The target is a carboxymuconolactone decarboxylase family protein from Burkholderiaceae.

Target sequence: MRPRLAPRDRSLVTVSALVANGQVGQIPYHLNRAMDNGLTRDDASEVLTQLAFYAGWPNVFSAMPAFKDVFAKRS

Starting minibinder sequence: SLEKAKKAGKSLVENPSKLFDVMADVAEEDDDDDDDEFTDEDLDEIENAMKEAAKKRGIPPRKEWPKEDKRIIKKLVKHALRQ

Here is the predicted structure of the unmutated complex.
Amino acid sequence: MRPRLAPRDRSLVTVSALVANGQVGQIPYHLNRAMDNGLTRDDASEVLTQLAFYAGWPNVFSAMPAFKDVFAKRS
Amino acid sequence: SLEKAKKAGKSLVENPSKLFDVMADVAEEDDDDDDDEFTDEDLDEIENAMKEAAKKRGIPPRKEWPKEDKRIIKKLVKHALRQ
């Protein structure tokens, strides 16, 4: 069995799934966990760009207020 | 102009931090403006430019972009052009 996913990677996978499903309410918790474990603001911005082309622009757009709020509270 | 709009769309894809900022601003706007500045054909050209930029970054785009995606891209590009 391969080693378990790093906490950063697990939280990032969770955030990506929440964005793709339109489950915005849970995004702040898991994004904060990912960032607590090393995901930078720049990394998160690149994640949303990636997701826009796979999960669709509407789901990413709906997620933006949550990302913005998390970023603002952590600066 | 269409050429400026295509460049703006490409720039957003090439610069994730810029794209994030534009998306954040547009998400806070209540934009009911429905002018005809860009035709459906214009939006297709902008989409293709953005898809090519995404492809160069290793992000193979979806084959189909639904109407909602086109609407959002229009908003993002219009906002970016105001900058």
């Amino acid at each position: 069995m391969r080693p378990r996913l790093a906490p950063r990677d697990r939280s990032l996978v969770t955030v990506s799934a929440l964005v793709a499903n339109g489950q915005v309410g849970q995004i702040p918790y898991h994004l904060n966990r990912a960032m607590d474990n090393g995901l930078t603001r720049d990394d998160a911005s690149e994640v949303l760009t990636q997701l826009a082309f796979y999960a669709g622009w509407p789901n990413v757009f709906s997620a933006m207020p949550a990302f913005k709020d998390v970023f603002a509270k952590r600066s | 102009s269409l050429e400026k709009a295509k460049k703006a769309g490409k720039s957003l894809v090439e610069n994730p931090s810029k794209l994030f900022d534009v998306m954040a601003d547009v998400a806070e706007e209540d934009d009911d403006d429905d002018d005809d500045e860009f035709t459906d054909e214009d939006l297709d050209e902008i989409e293709n430019a953005m898809k090519e930029a995404a492809k160069k970054r290793g992000i193979p785009p979806r084959k189909e972009w639904p109407k909602e995606d086109k609407r959002i891209i229009k908003k993002l590009v219009k906002h970016a052009l105001r900058q």

All structures and binding effects described here were predicted by computation rather than measured.

## Step 1

The starting binder received three mutations: alanine 27 to tryptophan, glutamate 68 to tryptophan and aspartate 69 to valine. Ala27 had rested against target Phe61 and Pro65, Glu68 had grazed target Pro58, and Asp69 had hydrogen-bonded to the backbone of target Trp57. Computed binding went down, with no reliable pose. Crowding at position 27 or loss of the hydrogen bond may have contributed.

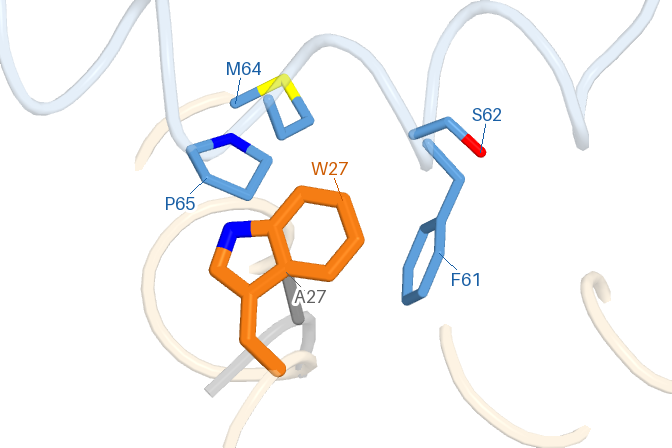
Alanine 27 to tryptophan, overlaid on the earlier pose near target Phe61 and Pro65, with the old side chain gray, the new one orange and target residues blue. Each close-up shows one of several predicted models, with close polar atoms joined by dashes; only those that persist from model to model count as bonds in the text.

## Step 2

This step changed leucine 19 to asparagine, alanine 54 to glycine, proline 60 to leucine and glutamate 68 to glutamine. On the target, Leu19 had touched Thr49 and Trp57, while the others had met Phe53, Tyr54 and, faintly, Pro58, respectively. Computed binding fell sharply, and the binder could not be placed reliably. Asparagine and glycine probably removed useful nonpolar surface.

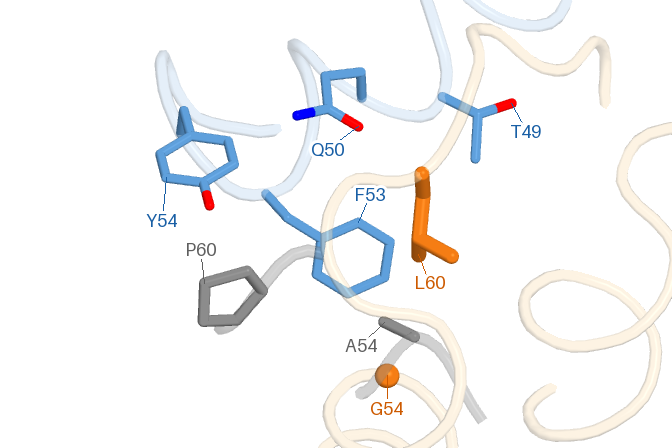
Proline 60 to leucine and alanine 54 to glycine, overlaid on the earlier pose near target Phe53 and Tyr54.

## Step 3

Phenylalanine 20 to proline was paired with alanine 54 to arginine. Phe20 had nestled among target Leu48, Met64, Phe67, Lys68 and Phe71, and Ala54 against target Phe53. Computed binding went far down. No dependable pose emerged, plausibly because proline removed the aromatic ring and disrupted binder helix 2.

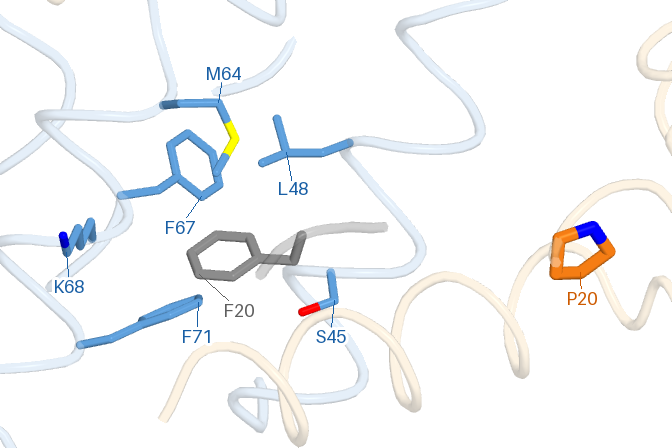
Phenylalanine 20 to proline, overlaid on the earlier pose near target Leu48, Met64, Phe67 and Phe71.

## Step 4

The mutations were valine 26 to glutamate, against target Phe61, and arginine 57 to valine, where the binder had brushed target Glu46. Computed binding held level, so the starting design remained the current lead. Glu26 still touched Phe61, perhaps through its nonpolar stem, while Val57 made no lasting contact. Binder Arg62 and Glu68 gained packing against target Phe53 and Pro58, respectively.

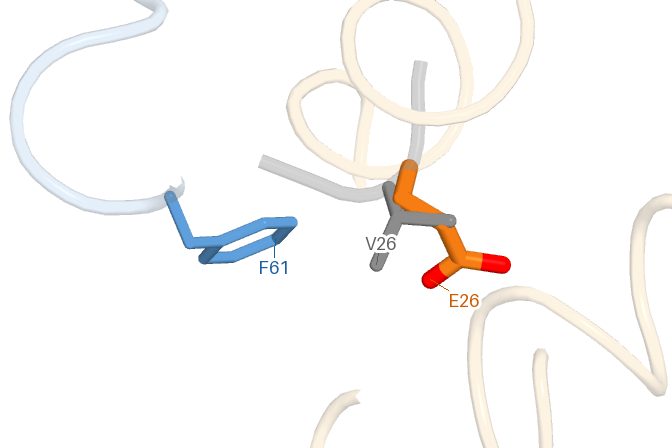
Valine 26 to glutamate beside target Phe61.

## Step 5

Valine 13 to tryptophan, proline 16 to glutamine and leucine 19 to tryptophan came together. Val13 had contacted target Phe53, Pro16 target Ser45 and Glu46, and Leu19 target Thr49 and Trp57. A large drop in computed binding followed. The pose was uncertain, and three bigger side chains may not have fitted.

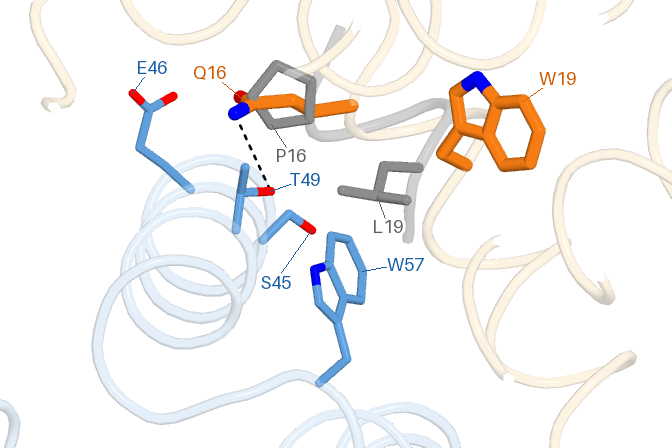
Proline 16 to glutamine and leucine 19 to tryptophan near target Ser45, Glu46, Thr49 and Trp57.

## Step 6

This step combined alanine 24 to methionine, beside target Lys68, with proline 61 to glutamate, beside target Phe53. Computed binding was essentially unchanged, and neither was kept. Met24 reached target Met64 as well as Lys68, Glu61 made no steady contact, and binder Phe20 traded target Lys68 for Ser45. Gains and losses may have cancelled.

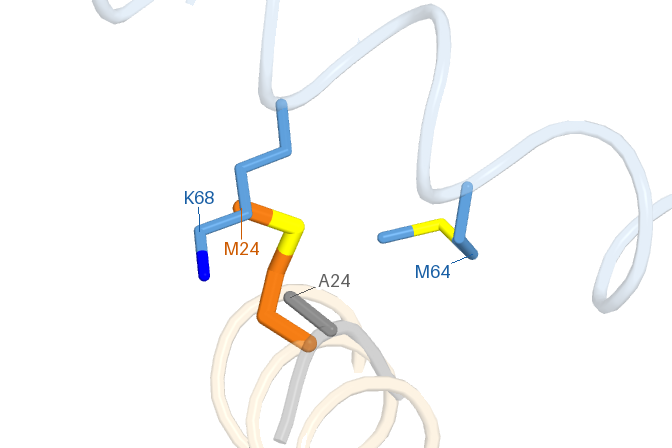
Alanine 24 to methionine beside target Met64 and Lys68.

## Step 7

The mutations were proline 16 to valine, methionine 50 to isoleucine, aspartate 69 to tyrosine and isoleucine 72 to histidine. Pro16 had lain against target Ser45 and Glu46, and the other three around target Trp57. Computed binding dropped steeply, leaving no trustworthy pose. Disturbed packing and hydrogen bonding around that tryptophan were possible causes.

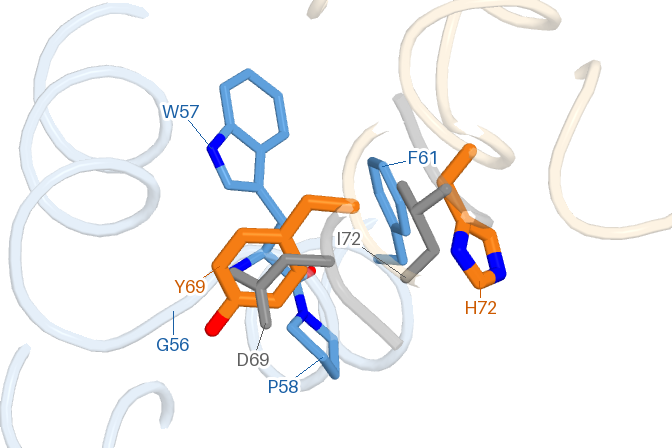
Aspartate 69 to tyrosine and isoleucine 72 to histidine near target Trp57, Pro58 and Phe61.

## Step 8

Methionine 23 to isoleucine joined valine 26 to isoleucine and aspartate 69 to valine. Met23 had touched target Trp57, Val60 and Met64, Val26 target Phe61, and Asp69 target Trp57 and Pro58. Computed binding went down heavily, and the placement was uncertain. Branched isoleucine may have lacked methionine's reach, and valine's side chain could not replace the aspartate's hydrogen bond.

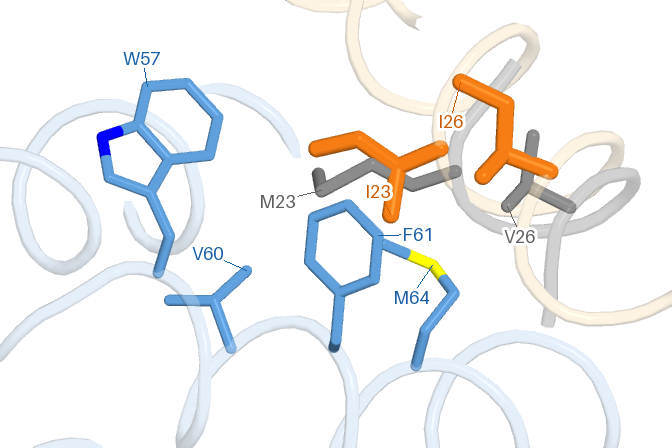
Methionine 23 to isoleucine and valine 26 to isoleucine near target Trp57, Val60, Phe61 and Met64.

## Step 9

Tryptophan 65 to phenylalanine was paired with isoleucine 72 to valine. Trp65, in a loop, had touched target Phe53 and Trp57, and Ile72, in helix 4, target Trp57, Pro58 and Phe61. Computed binding went up, making this the current lead. Both smaller residues kept the same partners, so the contacts alone did not explain the gain.

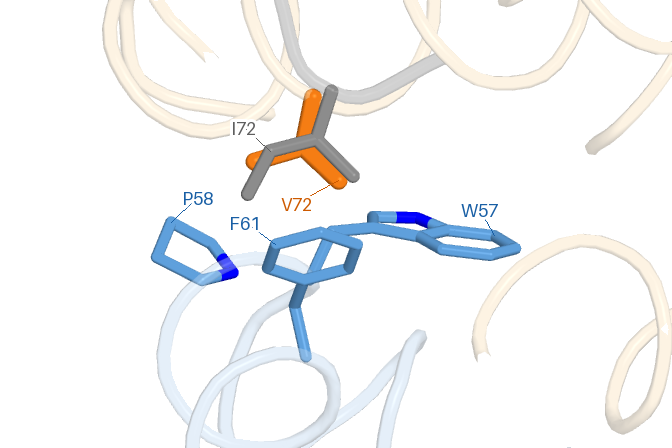
Isoleucine 72 to valine beside target Trp57, Pro58 and Phe61.

## Step 10

This step changed isoleucine 59 to leucine, phenylalanine 65 to glutamate, glutamate 68 to lysine and aspartate 69 to leucine. Ile59 had met target Gln50, Phe53 and Tyr54, while the others had lain along target Phe53, Trp57 and Pro58. Computed binding fell a long way, with no reliable pose. Likely costs included a charge against aromatic rings and the missing Asp69 hydrogen bond.

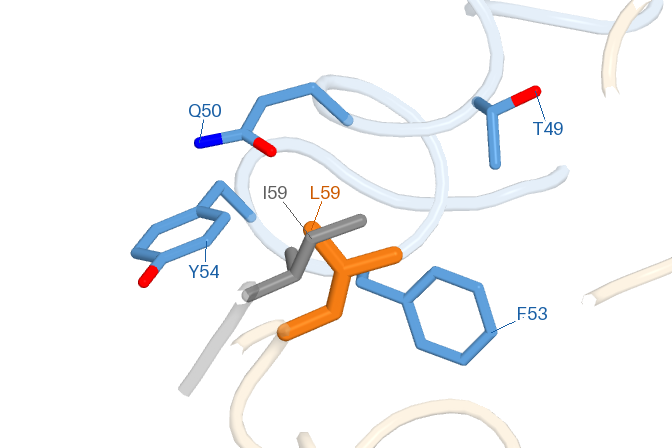
Isoleucine 59 to leucine near target Gln50, Phe53 and Tyr54.

## Step 11

Serine 17 to phenylalanine came with isoleucine 73 to arginine. Ser17 had grazed target Ser45, and Ile73 had leaned on target Trp57. The pair sent computed binding far down, and no clear pose emerged. Either a ring in polar surroundings or a charge in nonpolar packing could have been responsible.

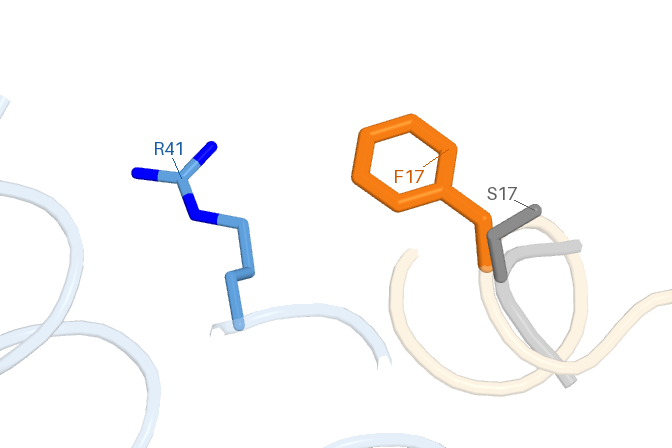
Serine 17 to phenylalanine near target Arg41.

## Step 12

The mutations were serine 17 to asparagine, proline 60 to isoleucine and isoleucine 73 to valine. Ser17 had brushed target Ser45, Pro60's backbone had hydrogen-bonded to target Tyr54, and Ile73 had touched target Trp57. Computed binding rose sharply, and this became the current lead. Asn17 hydrogen-bonded to target Arg41, Asp42 and Ser45, while Ile60 and Val73 preserved the earlier contacts. An amide both donates and accepts hydrogen bonds, which probably suited this polar patch, although that mutation was never tested alone.

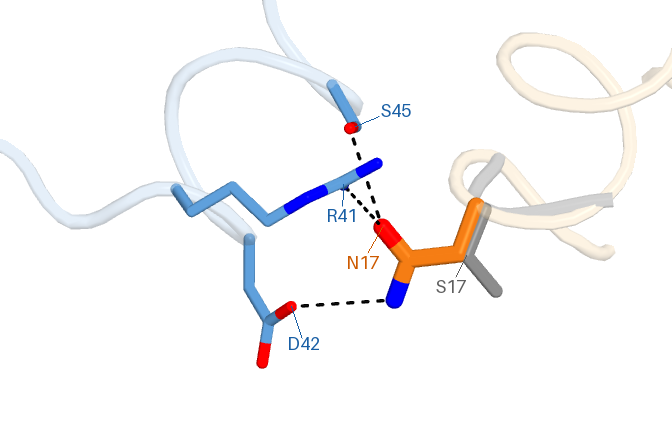
Serine 17 to asparagine beside target Arg41, Asp42 and Ser45.

## Step 13

Isoleucine 60 to glutamine and glutamate 64 to leucine accompanied two reversions, phenylalanine 65 to tryptophan and valine 72 to isoleucine. Ile60's backbone had bonded to target Tyr54, Glu64 had lacked a steady partner, and Phe65 and Val72 had flanked target Trp57. Computed binding hardly moved, and the current lead stayed. These contacts persisted, suggesting some tolerance for size at binder positions 65 and 72.

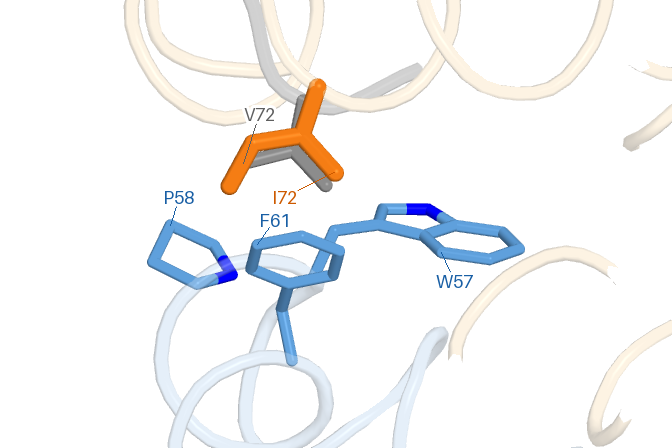
Valine 72 to isoleucine beside target Trp57, Pro58 and Phe61.

## Step 14

Valine 13 to glycine was combined with isoleucine 59 to leucine. Both old residues had touched target Phe53, with Ile59 also reaching target Gln50 and Tyr54. Computed binding went down steeply. Gly13 lost its contact, and Leu59 lost Tyr54. Binder Pro16 also lost target Ser45 and Thr49, and binder Asn17 its bond to Ser45, so glycine may have loosened the neighboring stretch.

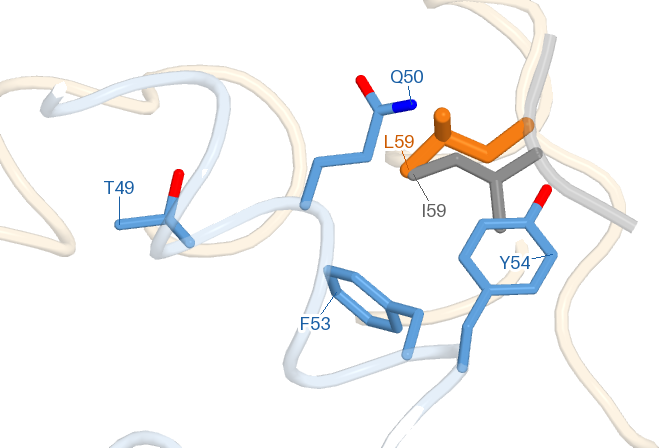
Isoleucine 59 to leucine beside target Thr49, Gln50, Phe53 and Tyr54.

## Step 15

This step changed valine 13 to tryptophan, alanine 24 to isoleucine and isoleucine 59 to tyrosine. Val13 and Ile59 had shared target Phe53, and Ala24 had touched target Met64. Computed binding ended up far lower, without a dependable pose. Two large rings may have overcrowded the space around Phe53.

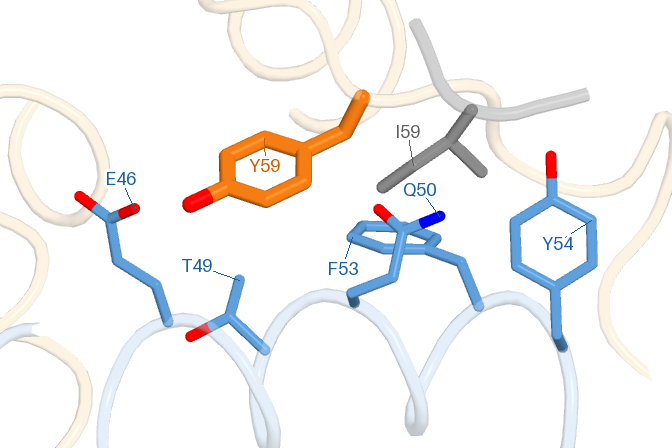
Isoleucine 59 to tyrosine near target Gln50, Phe53 and Tyr54.

## Step 16

The mutations were lysine 7 to glutamate in helix 1, aspartate 40 to glutamate and lysine 55 to arginine in helix 3, and glutamate 64 to proline in a loop. None of the old residues had steadily touched the target. Computed binding went up, and the variant became the current lead. The new residues made no steady contacts that could explain this, though proline might have stiffened the loop carrying binder Phe65.

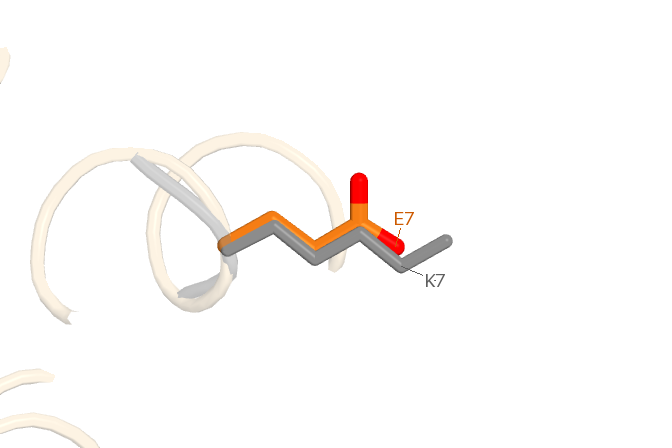
Lysine 7 to glutamate, with no target residue close enough to draw.

## Step 17

Isoleucine 60 to arginine was paired with valine 72 to leucine. Ile60's backbone had bonded to target Tyr54, and Val72 had met target Trp57, Pro58 and Phe61. Computed binding stayed about level, so neither was kept. Both positions retained their contacts, while binder Met23 gained target Trp57 and binder Ala27 lost target Phe61. A backbone bond probably depended little on the side chain.

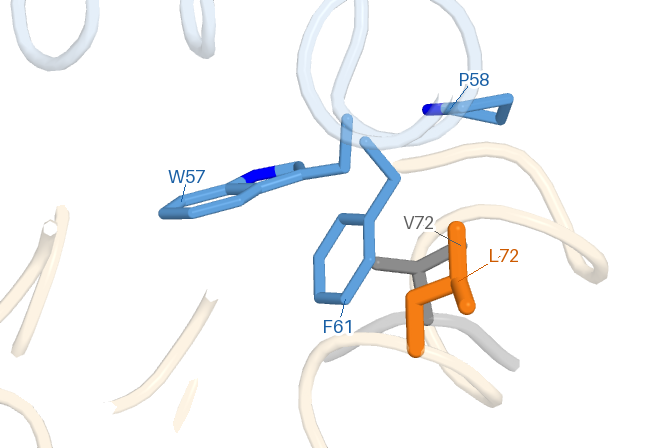
Valine 72 to leucine beside target Trp57, Pro58 and Phe61.

## The resulting design

The best design came from step 16 and also carried the mutations of steps 9 and 12. Its computed binding was far above the starting design's.

Final sequence: SLEKAKEAGKSLVENPNKLFDVMADVAEEDDDDDDDEFTEEDLDEIENAMKEAARKRGIIPRKPFPKEDKRVVKKLVKHALRQ

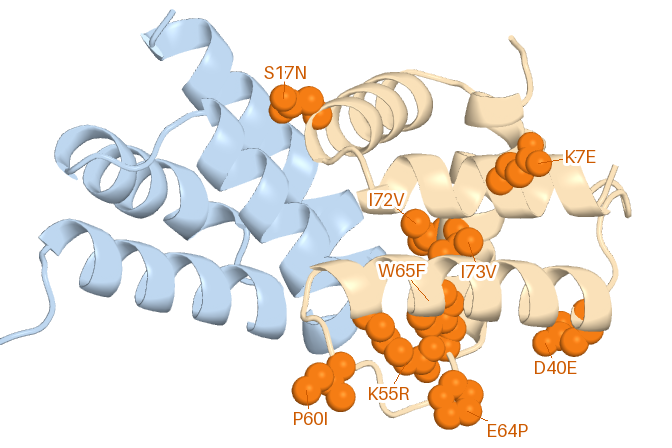
The final complex, with the target pale blue, the binder pale orange and side chains that differ from the start as orange spheres.

The predictions favored nonpolar cover over the target's aromatic residues. Binder Val13, Ala54, Ile59, Pro61 and Phe65 surrounded target Phe53, while binder Leu19, Met50, Phe65, Val72, Val73 and Leu76 enclosed target Trp57. Binder Phe20 and Met23 covered the patch around target Met64. The favored polar residues were binder Asn17, facing target Arg41, Asp42 and Ser45, and binder Asp69, bonded to the backbone of target Trp57.

On the binder, position 65 accepted phenylalanine or tryptophan, 72 accepted valine, isoleucine or leucine, and 60 tolerated varied side chains. The predictions disfavored variants with tryptophan or glycine at 13, proline at 20, charge at 65 or 73, or replacements for Leu19, Ile59 or Asp69, though each of these was tested only alongside other mutations.